# Side-chain replacements in a nanobody against UspA

The target was the universal stress protein UspA from Thermoplasmata.

Target sequence: MIQNIMVAVDGSDNNKVAVDYAIDLAKRYGAKLTAVTVFDAAKNEGMNYQKELVQETNDKNLAYAVAKASEMGYPLSTVQSFGNPAHCLLEISKDYDLIVCGNLGRSGFARLMLGSVSEKLVRFAHCPVYVARVKTD

Starting nanobody, numbered sequentially along the chain: EVQLVESGGGLVQTGGSLRLSCTASGSLSRLNEMGWYRQVPGTQYELVAGIFSRGSTFYEDSVKGRFTISRDNAKNTLYLQMNSLKPEDTGMYYCAGFDQVEVTVSWGQGTQVTVSS

Predicted complex (target, then binder):
Amino acid sequence: MIQNIMVAVDGSDNNKVAVDYAIDLAKRYGAKLTAVTVFDAAKNEGMNYQKELVQETNDKNLAYAVAKASEMGYPLSTVQSFGNPAHCLLEISKDYDLIVCGNLGRSGFARLMLGSVSEKLVRFAHCPVYVARVKTD
Amino acid sequence: EVQLVESGGGLVQTGGSLRLSCTASGSLSRLNEMGWYRQVPGTQYELVAGIFSRGSTFYEDSVKGRFTISRDNAKNTLYLQMNSLKPEDTGMYYCAGFDQVEVTVSWGQGTQVTVSS
Repeated sequence: MIQNIMVAVDGSDNNKVAVDYAIDLAKRYGAKLTAVTVFDAAKNEGMNYQKELVQETNDKNLAYAVAKASEMGYPLSTVQSFGNPAHCLLEISKDYDLIVCGNLGRSGFARLMLGSVSEKLVRFAHCPVYVARVKTD
Repeated sequence: EVQLVESGGGLVQTGGSLRLSCTASGSLSRLNEMGWYRQVPGTQYELVAGIFSRGSTFYEDSVKGRFTISRDNAKNTLYLQMNSLKPEDTGMYYCAGFDQVEVTVSWGQGTQVTVSS
């Protein structure tokens, strides 16, 4: 049933929690694990992107997942995409049995609300969504 | 690297239509994600419409039902059909595409769309 798991990563602290849970889930199911990052051109830099900036940003966003999977000896694939994060992740999810994401993204400001990307994944993903969060008291 | 060139912009009255074209110097098959962005200078870019290699499309809420994105692989051209134009649609329109193998983005130079009231 669960054989292909993706984890959405954006380099935030909530991303690290999501990665930890995704590796644990992948181990328990014996599933393939893929870390997916989306470069969002609309944020600041627009048409004047340099190739190095896109690659550097993607490398940063993937760094924790790559390092953690290596430390735990678990195979990890990566996928890089460009555009609107929610739209890209929803399209990519068509190839997976489970999405793991954090409850808050880079702008994780409101403690009582899901981040905008996570909310769209929960509403519209083509597979189940696992929303990871830091355990609280 | 794929070069992208936009055309079809212009001045049109409210309620009018325009069709934007984006022609690639190389094969569009290399580009997994393509889209149209727009900007009023000094503001952030807005992703207006996109199309994935598998054919699914998406639209910003403000343009749903009015704009249609499509691609013609034989002509290496991406289109944006813009109907029922409003003054709020005024801006510079850019075509963009992403090559997942090279991890690179191609942008065009832009085409101006101006919608008068």

All structures and binding effects described here were predicted by computation, and none was measured in a laboratory.

## CDR1 and CDR2 along the target's strand and helix

The first trial, Phe58Thr, was predicted to leave binding about the same. In CDR2, Phe58 had rested against the target's His87, and the smaller threonine still reached it. The binder's Phe52 lost contact with that histidine, while Ser56 gained a hydrogen bond to it. A ring at position 58 therefore seemed dispensable, but with nothing gained, the starting design remained the incumbent, the best so far and the basis for the next trial.

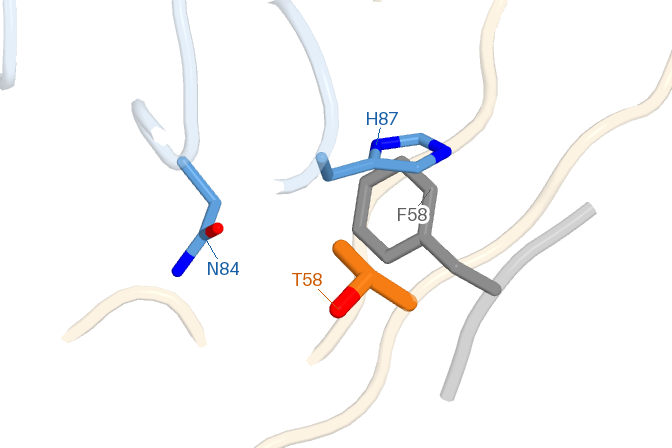
Phe58Thr beside the target's Asn84 and His87, with the old side chain in gray, the new one in orange and target residues in blue. Here and below, any dashes link polar atoms that lie close in one sampled model; only those that persist from model to model count as bonds in the text.

Swapped into the incumbent, Glu33Leu impaired predicted binding and was dropped. The CDR1 glutamate had formed a hydrogen bond with Ser81 on a target strand. Leucine, whose side chain cannot make such bonds, only grazed the target's Phe82, Gly83 and Cys88, apparently too little to repay the loss.

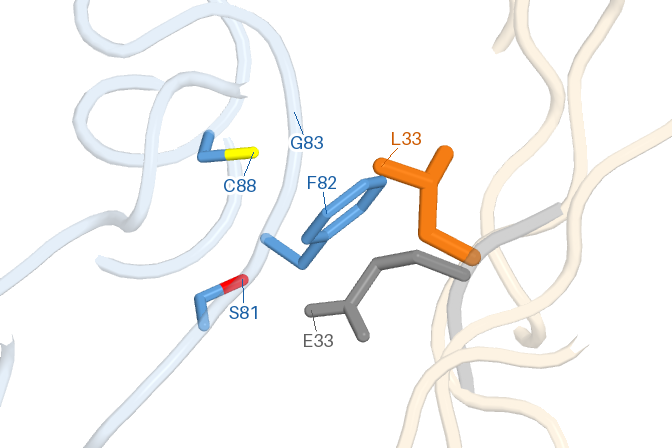
Glu33Leu with the target's Ser81, Phe82, Gly83 and Cys88.

Under Phe52Tyr, the modelled interface became neither stronger nor weaker, and the incumbent stood. Phe52 in CDR2 had lain against His87, Cys88 and Glu91 on a target helix. Tyrosine kept the histidine and cysteine contacts but lost the glutamate, while the binder's Phe58 picked up the target's Asn84. The added hydroxyl found no hydrogen-bond partner on the target.

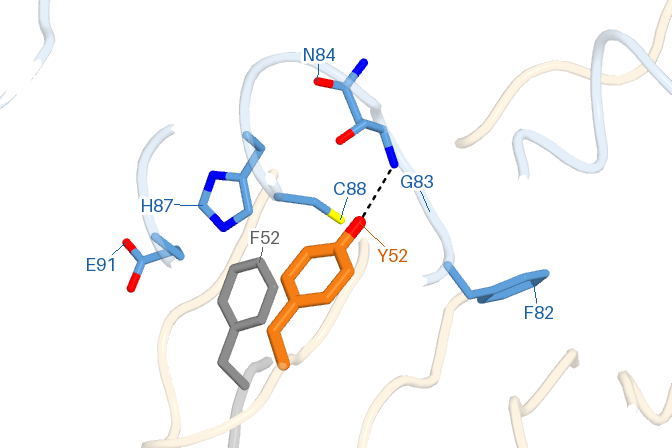
Phe52Tyr with target residues including His87, Cys88 and Glu91.

On the next prediction, Ser56Ala made no appreciable difference to binding and was not kept. The CDR2 serine had hydrogen-bonded to the target's Glu91, whereas alanine merely brushed that residue and Lys94. The bond was probably worth little, as often happens when water can satisfy the same groups.

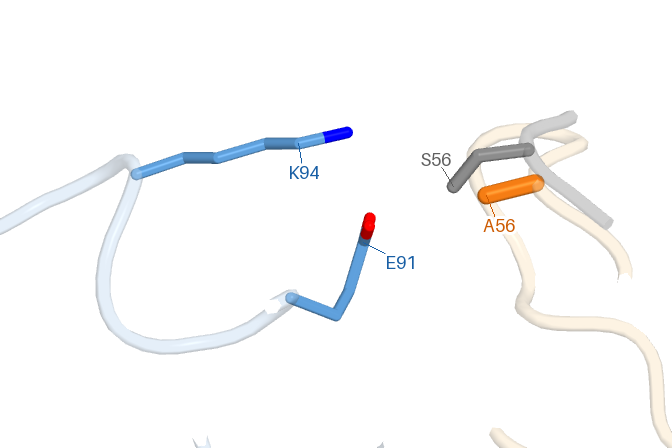
Ser56Ala near the target's Glu91 and Lys94.

Placed at the same site, Ser56Met severely impaired computed binding, so serine stayed. Methionine traded the hydrogen bond for simple contact with the target's Glu91. Because alanine had given up that bond harmlessly, the likelier problem was fitting a long, nonpolar side chain beside charged target residues.

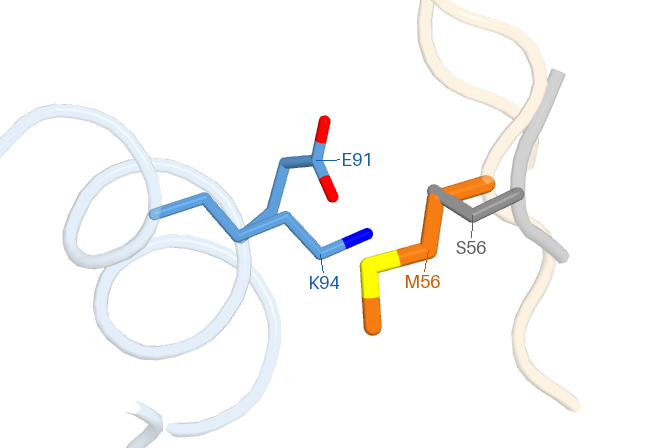
Ser56Met near the target's Glu91 and Lys94.

## CDR3 on the target's strand, and CDR1 away from the contact

Under Phe98Leu, the predicted interface became weaker, and the incumbent was retained. Phe98 in CDR3 had stretched across the target's Gln80, Ser81 and Phe82. Leucine no longer reached Gln80, and a new contact between the binder's Glu33 and the target's Phe82 did not compensate. Hydrophobic character alone seemed insufficient without the breadth of a flat ring.

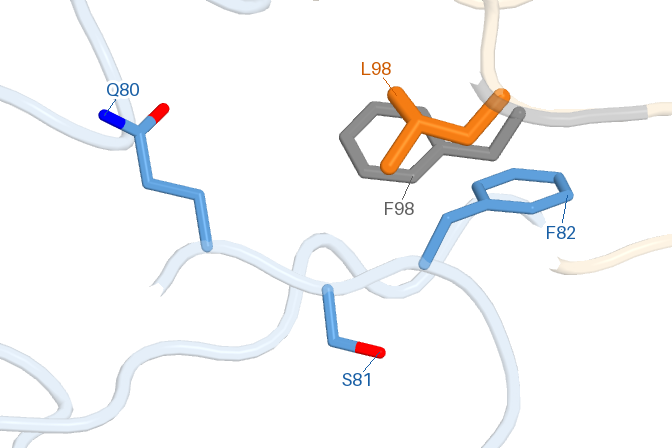
Phe98Leu with the target's Gln80, Ser81 and Phe82.

Phe98Lys was predicted to make binding far weaker and was also discarded. A flexible, charged chain replaced the ring that had covered the target's strand. The complex could not be modelled reliably, so no new contacts were available to explain the result.

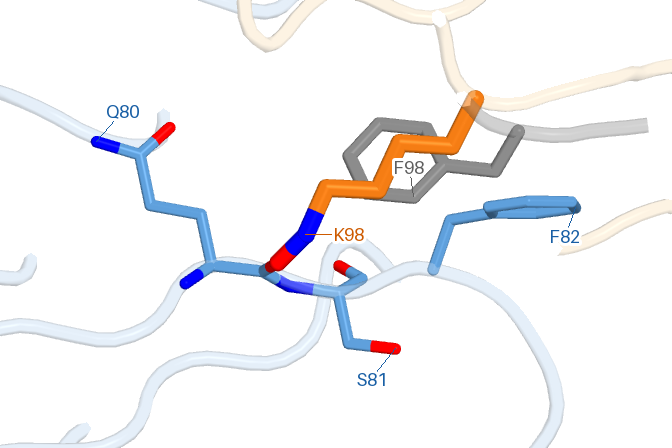
Phe98Lys with the target's Gln80, Ser81 and Phe82.

Introduced into the incumbent, Leu28Ile boosted predicted binding. Neither leucine nor isoleucine at this CDR1 position touched the target consistently, so the contacts did not explain the gain. Isoleucine branches closer to the backbone and might have influenced the loop's shape, though that was conjecture. The design carrying Ile28 became the incumbent.

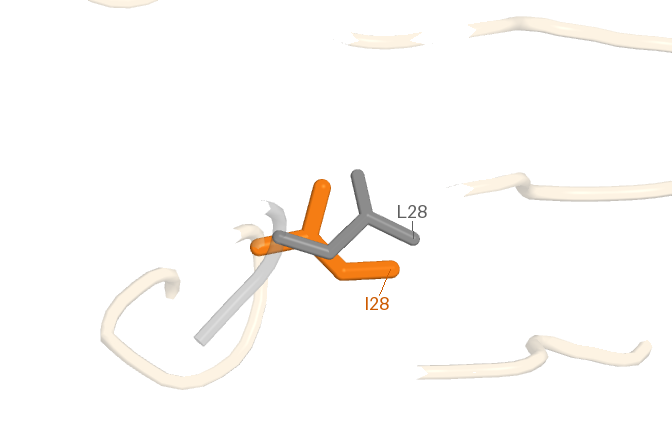
Leu28Ile, with no target residue near enough to be drawn.

With Val103Glu, the computed interface became weaker, and valine was kept. This CDR3 residue had leaned on the target's Gln80, and glutamate preserved the contact while adding a hydrogen bond to it. The contacts alone thus gave no reason for the decline. One possibility was that drawing a carboxylate partly out of water cost more than its bond to a neutral partner returned.

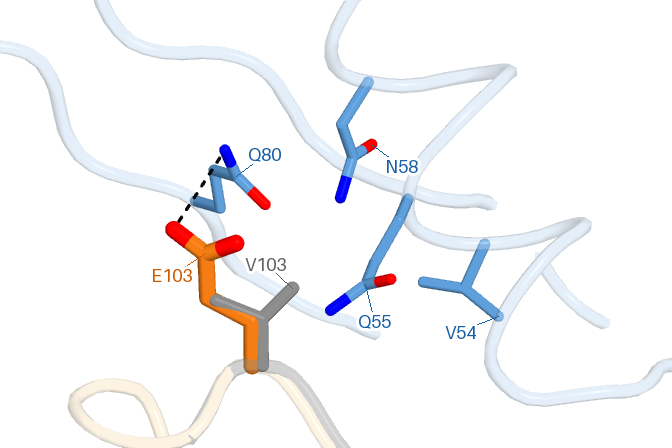
Val103Glu among the target's Val54, Gln55, Asn58 and Gln80.

According to the prediction, Phe98Arg made binding much weaker, and it was rejected. Arginine still lay against the target's Ser81 and Phe82, but replaced the ring's packing against Gln80 with a hydrogen bond to its backbone. The binder's Gln100 lost its own bond to that backbone.

Elsewhere, the binder's Ala96 reached the target's Phe82, and its Trp107 bonded to the backbone of the target's Met47. These additions apparently could not offset putting a charge where an aromatic ring had been.

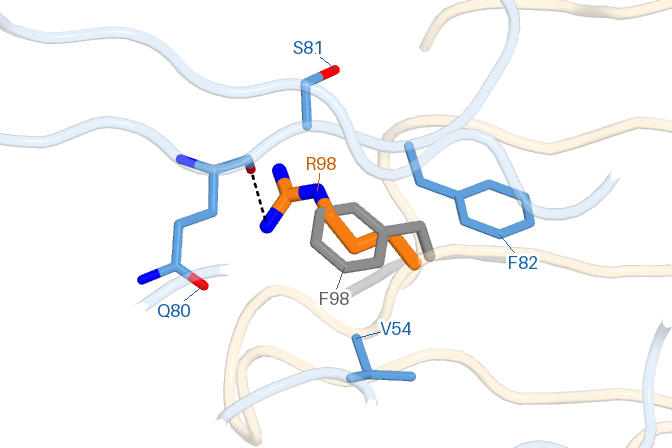
Phe98Arg with the target's Val54, Gln80, Ser81 and Phe82.

Swapping in Gln100Tyr impaired modelled binding, leaving the incumbent unchanged. The CDR3 glutamine had hydrogen-bonded to the backbone of the target's Gln80, while tyrosine made no lasting contact. The stiff, bulky ring seemed unable to take over from a flexible amide.

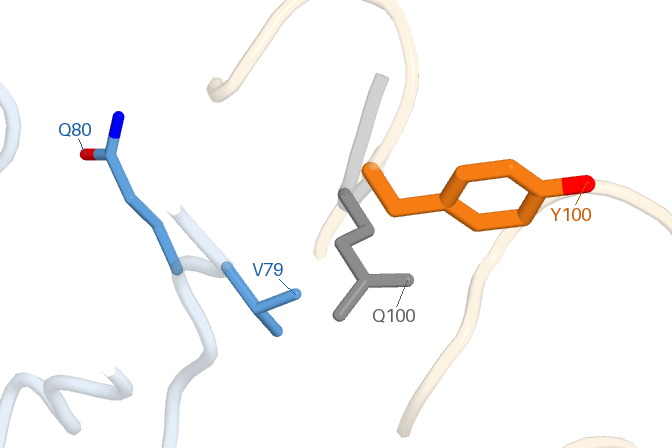
Gln100Tyr near the target's Val79 and Gln80.

## CDR2 at the target's acidic helix and adjoining loop

Under Arg54Glu, the interface was predicted to weaken, so arginine remained. Arg54 had formed salt bridges with the target's Glu91 and Asp95, plus a hydrogen bond to the Glu91 backbone. Glutamate lost these and put a negative charge near Glu91, probably turning attraction into repulsion.

Its neighbours adjusted without rescuing the design. The binder's Ser56 exchanged a hydrogen bond to the target's Lys94 for one to His87 and settled against Glu91, while the binder's Phe58 touched the target's Asn84.

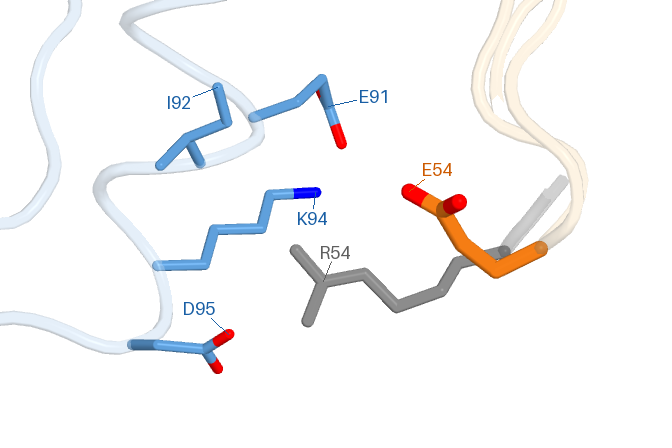
Arg54Glu with the target's Glu91, Ile92, Lys94 and Asp95.

Phe58Tyr was predicted to make binding stronger. Like phenylalanine, tyrosine rested on the target's His87, but it also lay against Asn84 in the adjoining loop and hydrogen-bonded to its backbone. The binder's framework residue Tyr45 lost contact with the target's Gly46.

Threonine had held only the histidine contact, with no benefit, so the gain plausibly came from a hydroxyl carried far enough out to reach the loop. Tyr58 joined Ile28 in the new incumbent.

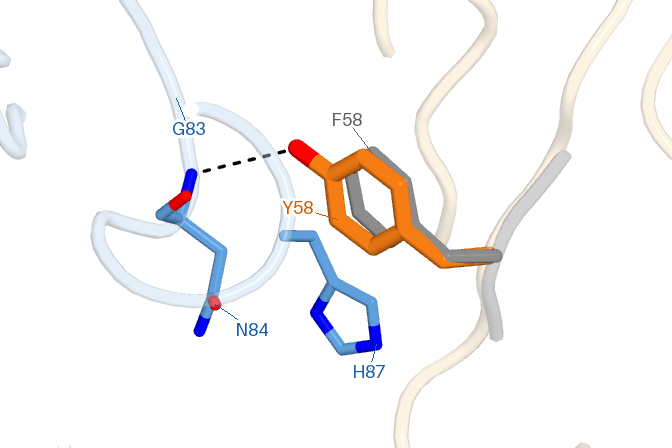
Phe58Tyr beside the target's Gly83, Asn84 and His87.

Built into that incumbent, Phe52Lys sharply impaired predicted binding and was set aside. Lysine touched the target's His87, Cys88 and Glu91, as the ring had, but formed no salt bridge. Meanwhile the binder's Arg54 lost both its salt bridge and its backbone hydrogen bond with Glu91.

The binder's Ser56 again moved its bond from the target's Lys94 to His87 and leaned on Glu91, and the binder's Glu33 touched the target's Phe82. Since tyrosine had been tolerated, a ring at position 52 seemed both to suit the helix surface and to support the nearby arginine's pairing.

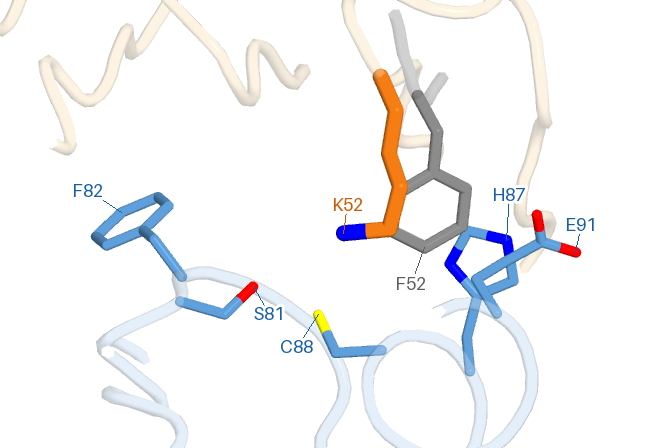
Phe52Lys with the target's Ser81, Phe82, His87, Cys88 and Glu91.

## Around the target's Ser81 and Phe82

Under Phe98Gln, the modelled interface became far weaker, and phenylalanine stayed. Much like arginine, glutamine touched the target's Ser81 and Phe82 and bonded to the Gln80 backbone instead of packing against that residue. Glutamine is neutral, so charge alone could not account for the losses at this position. The missing nonpolar ring was the more consistent explanation.

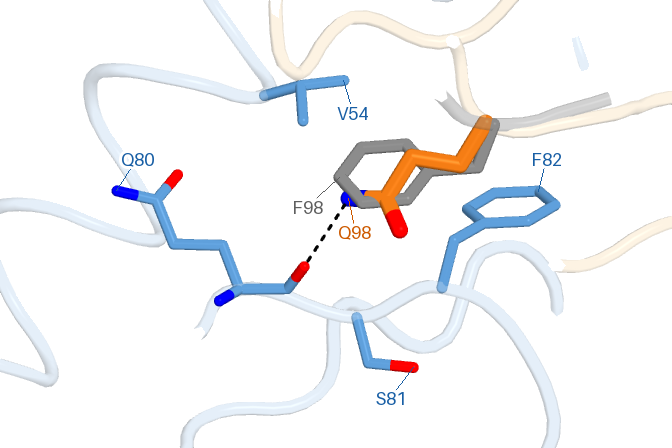
Phe98Gln with the target's Val54, Gln80, Ser81 and Phe82.

Phe98Asn, too, was computed to make binding far weaker and was not adopted. With this shorter amide in place of the ring, the binder's placement on the target was too uncertain for contacts to be assigned. The outcome nevertheless fitted the series, in which leucine had cost less than any polar or charged replacement.

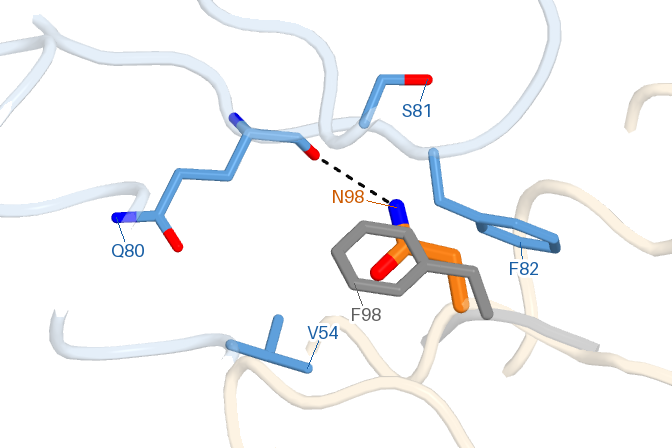
Phe98Asn with the target's Val54, Gln80, Ser81 and Phe82.

Swapped into the incumbent, Glu33Asn reduced expected binding and was left out. Glutamate had both touched and hydrogen-bonded to the target's Ser81, whereas the shorter asparagine bonded to the backbone of the target's Phe82.

In CDR2, Ser56 and the backbone of Thr57 gained hydrogen bonds to the target's His87, but Ser56 lost its bond to the target's Lys94, and Tyr58 its bond to the Asn84 backbone. Both replacements at position 33 had abandoned the target's Ser81, suggesting that this particular partner mattered more than polarity in general.

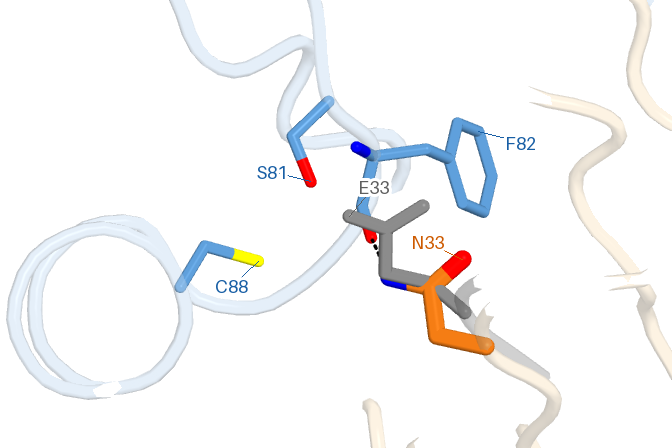
Glu33Asn with the target's Ser81, Phe82 and Cys88.

## The interface as a whole

The best design overall was Leu28Ile/Phe58Tyr. It was predicted to bind far better than the starting nanobody, and its interface was modelled with confidence.

Final sequence: EVQLVESGGGLVQTGGSLRLSCTASGSISRLNEMGWYRQVPGTQYELVAGIFSRGSTYYEDSVKGRFTISRDNAKNTLYLQMNSLKPEDTGMYYCAGFDQVEVTVSWGQGTQVTVSS

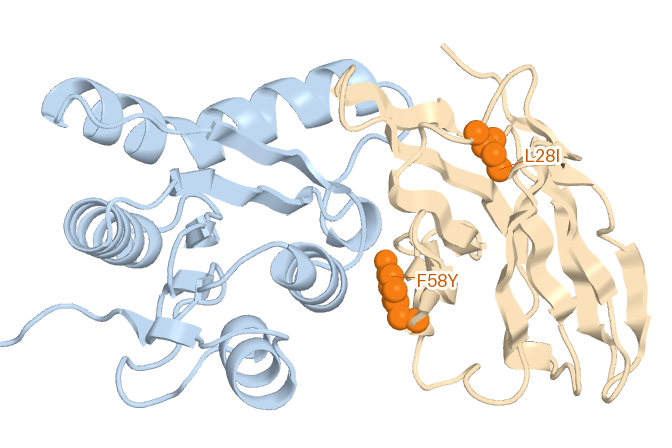
The whole final complex, with the target in pale blue, the binder in pale orange and the Leu28Ile/Phe58Tyr side chains as orange spheres.

Against this target, the predictions favored a binder with well-placed aromatic rings: phenylalanine at 98 across the target's Gln80 to Phe82, phenylalanine or tyrosine at 52 against the target's His87 and Cys88, and tyrosine at 58 reaching the backbone of the target's Asn84. Around these, they favored Arg54 facing the target's acidic Glu91 and Asp95, and Glu33 bonded to the target's Ser81.

Elsewhere on the binder, they preferred a small residue at 56, valine over glutamate at 103, isoleucine over leucine at 28 and glutamine over tyrosine at 100, although neither Ile28 nor Gln100 held a steady target contact in the final model. The binder's Tyr37, Tyr45, Leu47, Thr104, Val105 and Trp107 supplied further packing but were never varied.

The changes most disfavored by the predictions were polar or charged side chains at 98, lysine at 52 and the bulk of methionine at 56, with a smaller penalty for reversing the charge at 54. An added hydrogen bond was no guarantee of improvement: the one that accompanied a predicted gain, at Tyr58, kept the existing ring contact and brought no new charge into the interface.